# Nanobody replacements at a DUF2155 interface

A tryptophan on a β-strand, accompanied by two tyrosines, marks the binding site on the target, a DUF2155 domain-containing protein from Alphaproteobacteria. All structures and binding effects described here are computed, not measured.

Target sequence: MRAFWLTLGLCLAAGAGAAQEVATVAQGAILRGLDKINGQASDLDLANGEMGAFGTLDVELGECRYPEGNPAGDSYAYLTIREQNGGAVVFSGWMLASSPALNALEHARYDIWVLRCKI

Starting nanobody sequence: QVQLQESGGGLVQAGGSLRLSCAASGFTDKPDIMGWYRQAPGKEREFVAAIDTGGGAEYADSVKGRFTISRDNAKNTVYLQMNSLKPEDTAVYYCAAFDFRGRDLAAYWGQGTQVTVSS

This is the structural model for those sequences.
Amino acid sequence: MRAFWLTLGLCLAAGAGAAQEVATVAQGAILRGLDKINGQASDLDLANGEMGAFGTLDVELGECRYPEGNPAGDSYAYLTIREQNGGAVVFSGWMLASSPALNALEHARYDIWVLRCKI
Amino acid sequence: QVQLQESGGGLVQAGGSLRLSCAASGFTDKPDIMGWYRQAPGKEREFVAAIDTGGGAEYADSVKGRFTISRDNAKNTVYLQMNSLKPEDTAVYYCAAFDFRGRDLAAYWGQGTQVTVSS
Repeated sequence: MRAFWLTLGLCLAAGAGAAQEVATVAQGAILRGLDKINGQASDLDLANGEMGAFGTLDVELGECRYPEGNPAGDSYAYLTIREQNGGAVVFSGWMLASSPALNALEHARYDIWVLRCKI
Repeated sequence: QVQLQESGGGLVQAGGSLRLSCAASGFTDKPDIMGWYRQAPGKEREFVAAIDTGGGAEYADSVKGRFTISRDNAKNTVYLQMNSLKPEDTAVYYCAAFDFRGRDLAAYWGQGTQVTVSS
């Protein structure tokens, strides 16, 4: 009597949990602004909480964060951008230095994006 | 309980193709940006491609024209079609998801999938 035991190999696919990144708050950020009408570009060097002007816009850096242990990996900056003289907020949110065209400022004249955190 | 489940890595000859997939779950809504980064031995992790919920995509210069990122928002799944593979593309490829809700940025990383391109 040959008893064949069919062992059903139950592959328990343990769900691959994502690791939430530990991000370190930097000293500030370097941003770039472009005036699309005249083609001129310049950089803004802002500490956390500092405001700078670009064209008719006021640009406030909330903070810049970068991956702990891998500062060259990416940079994430929280920006609030307003029209000057008490004007409306035209952007508020996070930008990624790696992907400046994603979640970008939408403005007819100016582009502003993150180049890197200041470490 | 965010999960990122990567698949599609492997060994391929130069000039060949692979398609990576990353399924995301555990988000209240869909992540704002999903993308791929890679890390070769002895090198820092580098950006490869990212895509927003509207289908806007951005690529590293080293992969433009060869790689295509796409996203199925109903499945919260991102794909990377990698064509014309080169030995220089050999790396661990990490899925990334970015959630910008409110002022708190959350970045999540998968476990990585190995891609090896042989001559």

Numbering is sequential along each chain, without an antibody scheme. The nanobody's CDR3 covers target Trp94, Tyr76, Tyr78 and Leu96, while CDR1 and CDR2 meet the helix around target Leu102. The end of CDR3 and the adjoining framework follow the target's Gly17–Glu21 loop. Each candidate is built on and compared with the reference, the best design so far.

## 1. Asp52→Arg + Ala107→Asn

In CDR2, Asp52 grazes target Leu102; in CDR3, Ala107 rests against target Glu21 and shares a backbone hydrogen bond with it. Predicted affinity decreases. Arg52 bonds to the target helix backbone and Asn107 adds a bond to Glu21, but binder Ile33 loses target Leu96 and binder Phe47 loses target Ser98. The lost packing may outweigh the new bonds.

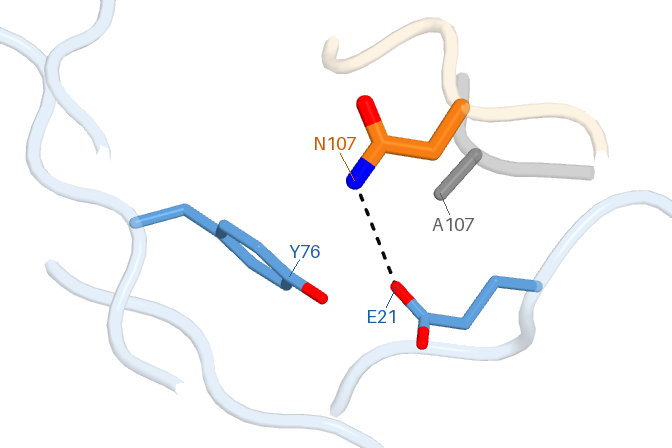
Ala107→Asn, with the old side chain gray, the new one orange, and target Glu21 and Tyr76 blue. The close-ups each come from a single predicted structure, whose polar contacts are dashed; the discussion ignores those that don't recur across predictions.

## 2. Arg103→Glu + Leu105→Trp

Within CDR3, Arg103 contacts target Tyr78 and makes a backbone hydrogen bond to Trp94, while Leu105 lies against target Tyr76 and Trp94. The pair is expected to reduce affinity sharply. No reliable binding geometry emerges, and either charge reversal or crowding could be responsible.

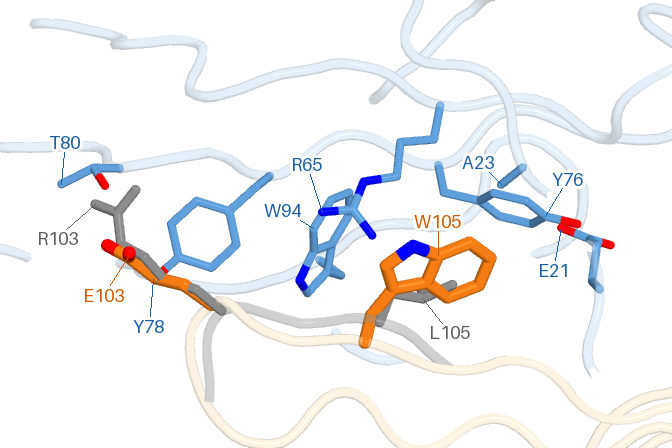
Arg103→Glu + Leu105→Trp near target Tyr76, Tyr78 and Trp94.

## 3. Glu58→Ser + Tyr108→Trp

Glu58 in CDR2 spans target Ser99 to Ala101, bonding to the latter's backbone, and Tyr108 in CDR3 touches target Gln20. Predicted affinity is essentially unchanged, so the reference stays. Ser58 loses the bond but touches target Ser99 and Leu102, while Trp108 adds target Ala18. Gains and losses may cancel.

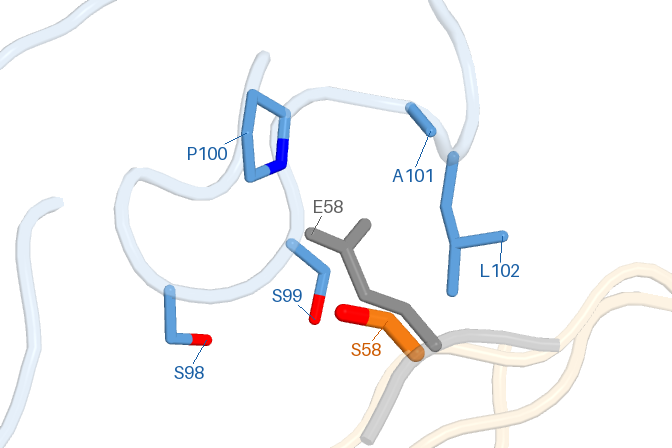
Glu58→Ser beside target Ser98 through Leu102.

## 4. Gly102→Trp + Ala107→Ser

Gly102 in CDR3 lightly touches target Tyr78 and Trp94, and Ala107 sits against target Glu21. Predicted affinity decreases steeply. Trp102 finds no stable partner, and Ser107 keeps only the backbone bond. The loop may need glycine's flexibility, though lost packing at binder position 107 could also matter.

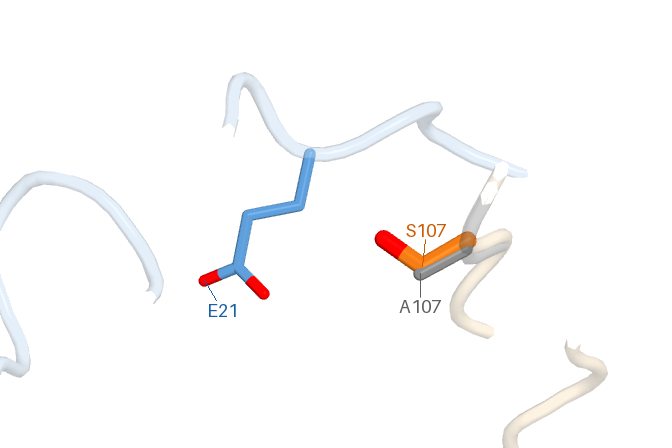
Ala107→Ser beside target Glu21.

## 5. Ile33→Phe + Ala107→Thr

Ile33 in CDR1 bridges target Leu96 and Leu102, while Ala107 contacts target Glu21. A large decrease in predicted affinity follows, and the nanobody's placement is uncertain. A phenyl ring may fit poorly between the leucines, but its effect is not isolated.

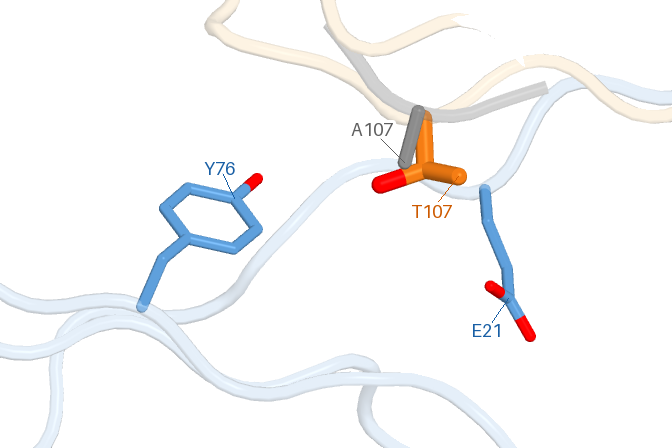
Ala107→Thr near target Glu21 and Tyr76.

## 6. Glu58→Met + Leu105→Gln

Glu58 bonds to the target helix, and Leu105 meets target Tyr76 and Trp94. This candidate is expected to reduce affinity greatly. Its contacts cannot be assigned, but a polar amide plausibly suits the aromatic patch less well than leucine.

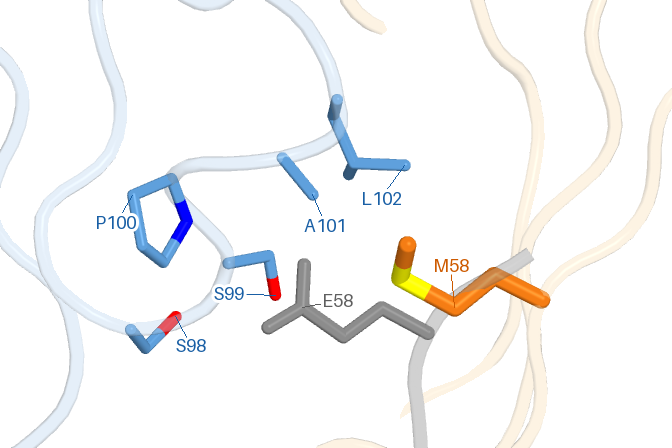
Glu58→Met beside target Ser98 through Leu102.

## 7. Arg103→Ile + Tyr108→Gln

Arg103 engages target Tyr78 and Trp94, and Tyr108 lies against target Gln20. Predicted affinity decreases markedly, with no dependable model of the complex. Short, branched isoleucine may be unable to reproduce arginine's contact with the tyrosine.

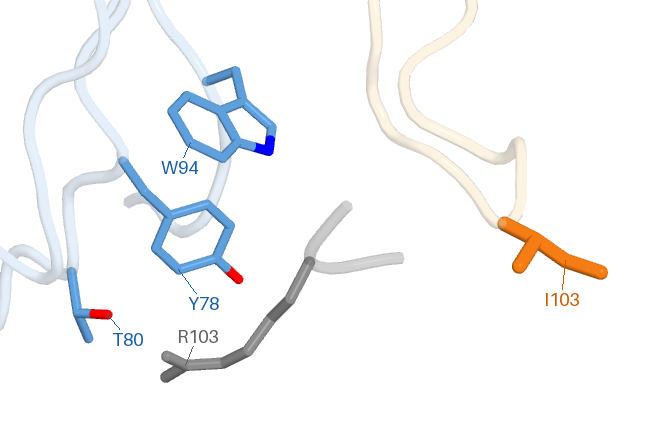
Arg103→Ile, overlaid on the reference pose, near target Tyr78 and Trp94.

## 8. Phe100→Met + Ala107→Val

Phe100 in CDR3 contacts target Trp94, Leu96 and Asn103, while Ala107 meets target Glu21. Predicted affinity increases greatly, and this candidate becomes the reference. Met100 retains target Trp94 and Leu96; Val107 retains Glu21 and reaches target Tyr76. Binder Arg45 also gains a backbone bond to target Asn70. Flexible methionine may settle more easily, and valine may fill space that alanine leaves, but their contributions cannot be separated.

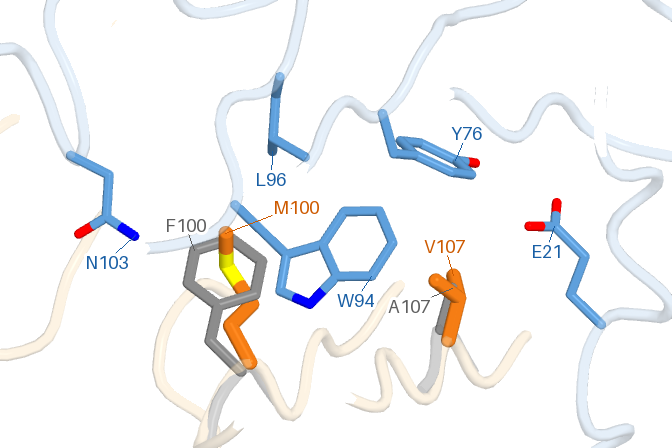
Phe100→Met + Ala107→Val with target Glu21, Tyr76, Trp94 and Leu96.

## 9. Leu105→Phe + Tyr108→Thr

Leu105 touches target Tyr76 and Trp94, and Tyr108 rests on target Gln20. The pair is expected to enhance affinity and is carried forward. Phe105 keeps both aromatic partners, while Thr108 hydrogen-bonds to Gln20. Binder Asp104 gains a backbone bond to target Trp94. These bonds may outweigh the contacts that the nanobody's N-terminus loses with target Ala16 and Ala18.

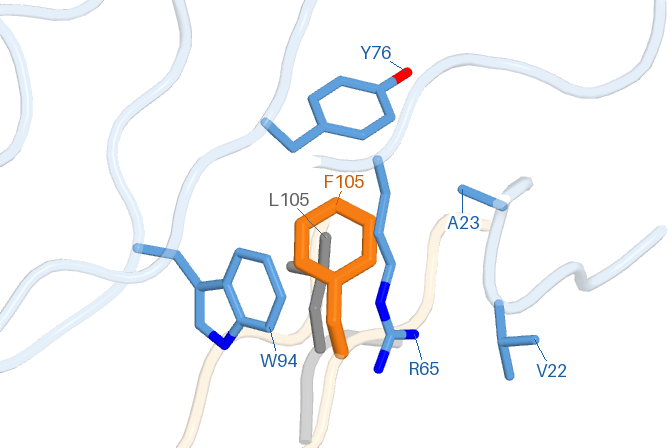
Leu105→Phe near target Arg65, Tyr76 and Trp94.

## 10. Lys30→Ile + Gly56→Arg

Lys30 in CDR1 has no persistent target contact, and Gly56 in CDR2 only brushes target Leu102. Predicted affinity holds about level, and neither replacement is kept. Ile30 remains unengaged, while Arg56 leans on Leu102, apparently to little net benefit.

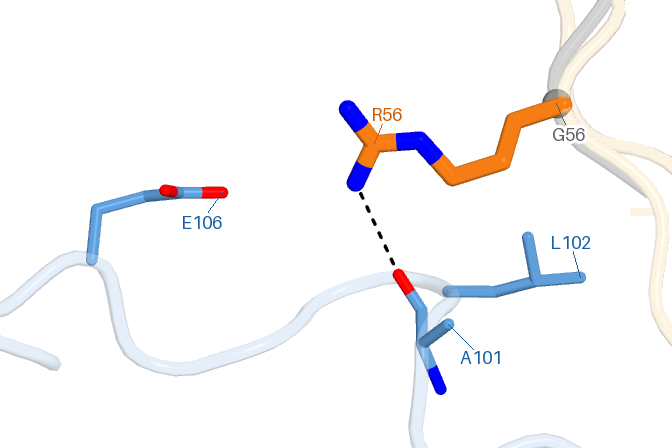
Gly56→Arg near target Ala101, Leu102 and Glu106.

## 11. Ile33→Glu + Gly102→Ile + Arg103→Gln + Val107→Thr

Ile33 contacts target Leu96 and Leu102, Gly102 and Arg103 make backbone bonds to target Trp94, and Val107 pairs with target Glu21. Predicted affinity decreases sharply. The bound arrangement is unresolved; a charge beside the leucines and a stiffer CDR3 are both possible causes.

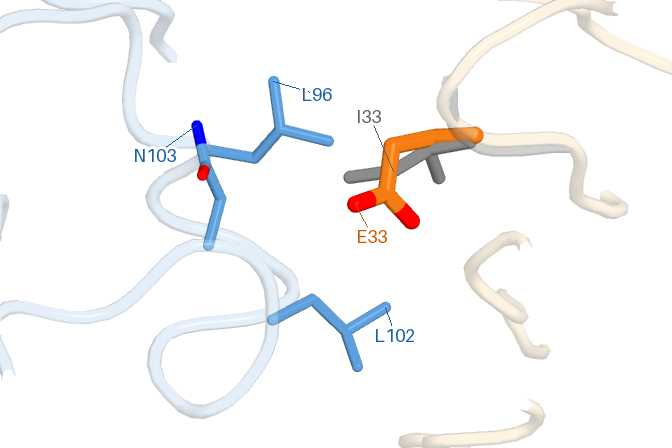
Ile33→Glu, overlaid on the reference pose, near target Leu96 and Leu102.

## 12. Glu58→Phe + Gly102→Met + Arg103→Ile + Val107→Asn

Glu58 meets the target helix, Gly102 and Arg103 engage target Trp94, and Val107 contacts target Glu21. Together the replacements are expected to reduce affinity substantially. No trustworthy pose explains this, although earlier candidates lacking Gly102 or Arg103 fare similarly.

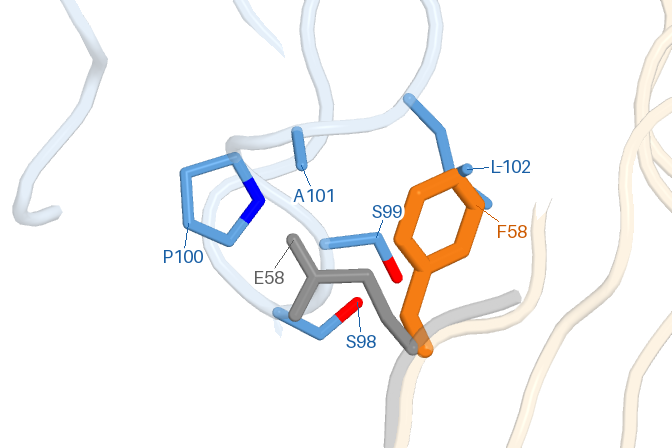
Glu58→Phe, overlaid on the reference pose, beside target Ser98 through Leu102.

## 13. Val107→Lys + Thr108→Leu

Val107 pairs with the backbone of target Glu21, and Thr108 bonds to target Gln20. Predicted affinity decreases greatly. Lys107 gains a salt bridge to target Asp74 and a hydrogen bond to Tyr76, but binder Tyr37 loses its hold on Asp74, and Leu108 cannot keep threonine's bond. The salt bridge may not repay these losses and the cost of partly burying a charge.

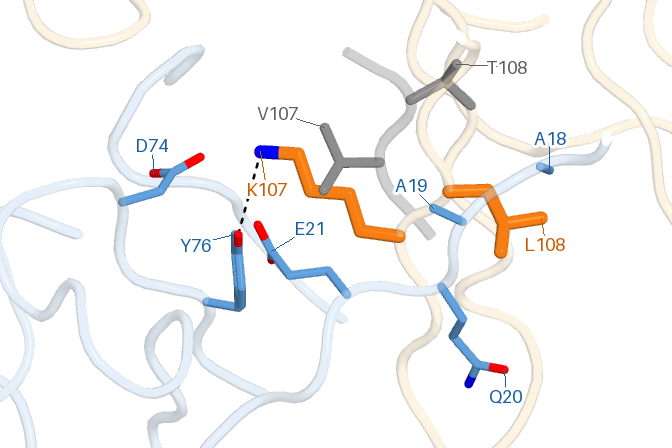
Val107→Lys + Thr108→Leu with target Gln20, Glu21, Asp74 and Tyr76.

## 14. Gly56→Asn + Phe98→Tyr + Gly102→Leu + Arg103→Phe

Gly56 skims target Leu102, Phe98 in CDR3 contacts target Tyr76 and Leu96, and Gly102 and Arg103 bond to target Trp94. The set is expected to reduce affinity strongly. Binder positions 56 and 102 keep their contacts, but Tyr98 loses target Tyr76, and Phe103 loses both target Tyr78 and the backbone bond. Poorer coverage of the aromatic patch is a likely cause.

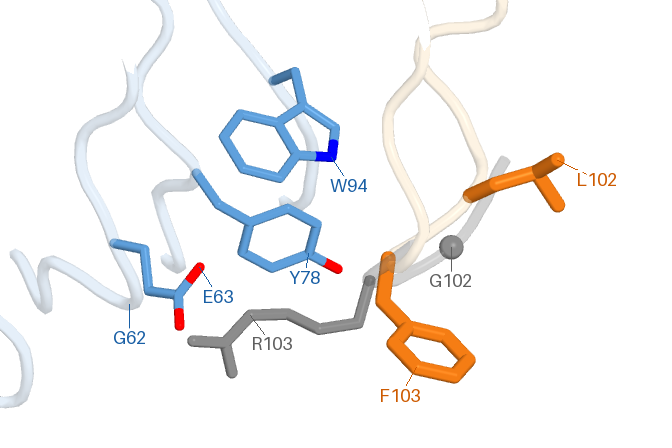
Gly102→Leu + Arg103→Phe near target Tyr78 and Trp94.

## 15. Asp52→Asn + Asp99→Leu + Phe105→Leu + Ala106→Ser

Asp52 grazes target Leu102, and Asp99 in CDR3 has no stable target partner. Phe105 contacts target Tyr76 and Trp94, while Ala106 touches target Gln20. Predicted affinity increases, making this the reference.

Asn52 lies against Leu102 and bonds to its backbone, perhaps because an amide can donate a hydrogen bond where a carboxylate cannot. Leu99 stays unengaged, the restored Leu105 keeps both aromatic partners, and Ser106 largely releases Gln20. No single replacement can be credited.

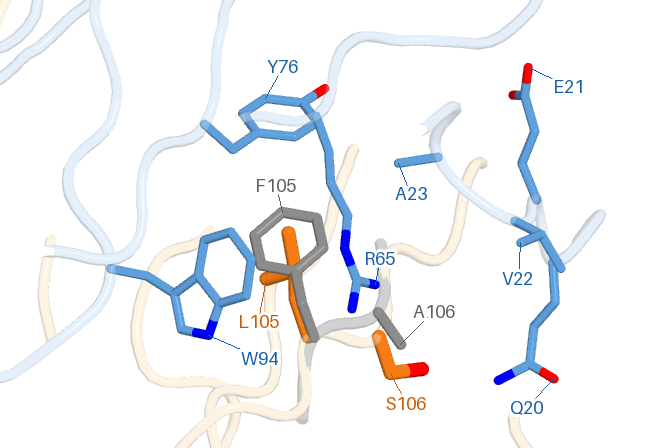
Phe105→Leu + Ala106→Ser with target Gln20, Tyr76 and Trp94.

## 16. Ile33→Tyr + Glu58→Gln + Met100→His + Asp104→Ile

Ile33 and Met100 share target Leu96, Glu58 bonds to target Ala101, and Asp104 makes a backbone bond to target Trp94. Predicted affinity decreases steeply, leaving no well-defined complex. Bulkier or more polar groups around Leu96 may disrupt its nonpolar packing.

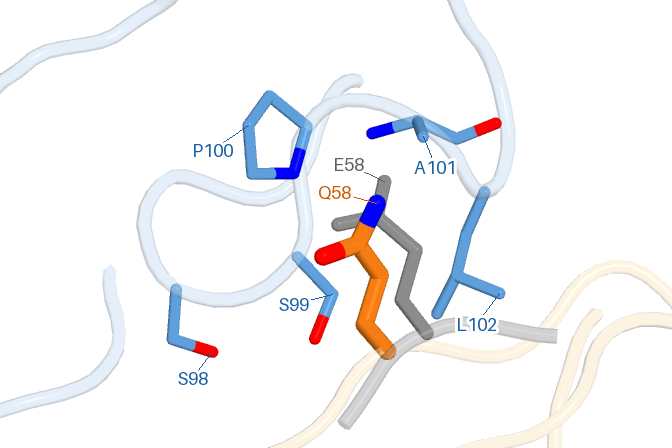
Glu58→Gln beside target Ser98 through Leu102.

## 17. Ile51→Phe + Arg103→Phe + Leu105→Trp + Val107→Tyr

Ile51 in CDR2 scarcely reaches target Leu102. Arg103 contacts target Tyr78, Leu105 meets target Tyr76 and Trp94, and Val107 pairs with target Glu21. These replacements are expected to reduce affinity severely. The new contacts are uncertain, but the aromatic side chains may overcrowd the interface.

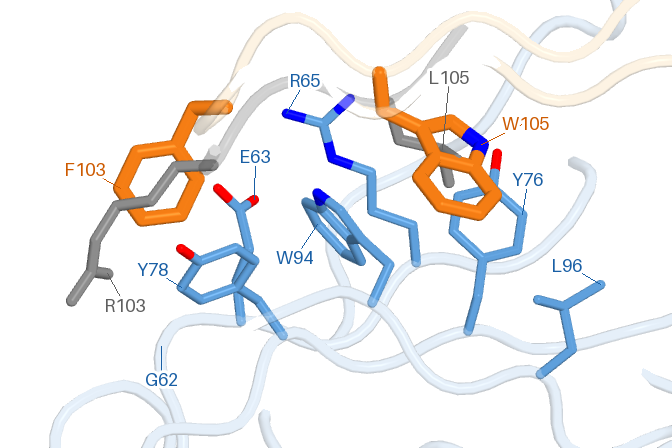
Arg103→Phe + Leu105→Trp near target Tyr76, Tyr78 and Trp94.

## 18. Glu58→His + Arg103→Phe

Glu58 bonds to the backbone of target Ala101, and Arg103 rests on target Tyr78. Predicted affinity decreases. His58 bonds to target Ser98 instead, while Phe103 contacts target Gly62, Glu63 and Tyr78 and makes a backbone bond to Trp94. Binder Asp104 loses its own bond there, but these exchanges do not clearly explain the decline.

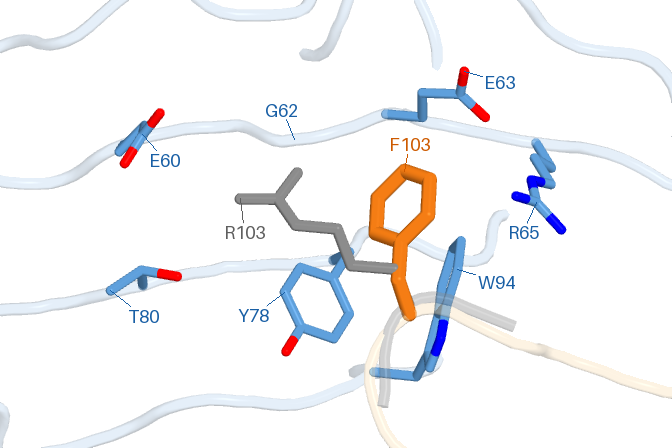
Arg103→Phe near target Gly62, Glu63, Tyr78 and Trp94.

## What the predictions favor

Candidate 15 is the best design overall, with predicted affinity far above the start. It carries Asp52→Asn + Asp99→Leu + Phe100→Met + Ala106→Ser + Ala107→Val + Tyr108→Thr.

Final sequence: QVQLQESGGGLVQAGGSLRLSCAASGFTDKPDIMGWYRQAPGKEREFVAAINTGGGAEYADSVKGRFTISRDNAKNTVYLQMNSLKPEDTAVYYCAAFLMRGRDLSVTWGQGTQVTVSS

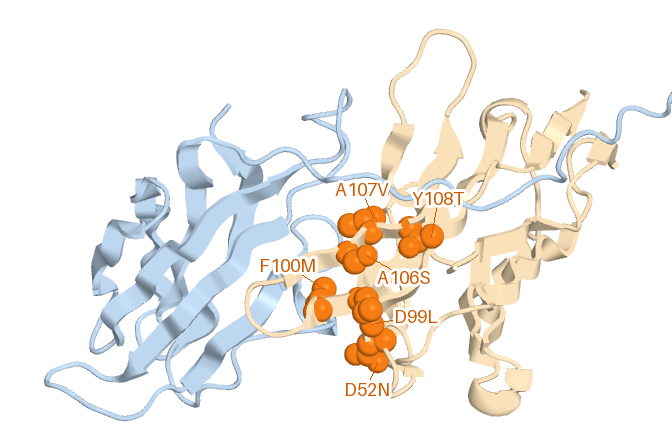
The final complex, with the target pale blue, the nanobody pale orange and side chains differing from the start as orange spheres.

The predictions favor nonpolar coverage of target Tyr76, Trp94 and Leu96 by binder Ile33, Phe98, Met100 and leucine or phenylalanine at 105. Nearby, they favor keeping binder Gly102 and Asp104, which make backbone bonds to Trp94, and Arg103 against target Tyr78.

Polar contacts surround this core. Binder Asn52 and Glu58 bond to the target helix backbone, although serine at 58 is tolerated in one pairing. Along the target loop, the preferred combination is a compact valine at binder position 107 and a hydrogen-bonding threonine at 108. Framework Tyr37 holds target Asp74, while framework Arg45 and Trp109 hold target Glu21.

Disfavored candidates carry aromatic or charged residues at binder position 33, tryptophan or glutamine at 105, polar or large residues at 107, or any tested replacement of Gly102 or Arg103. Because replacements always come in groups, these warnings apply most firmly to the combinations tested.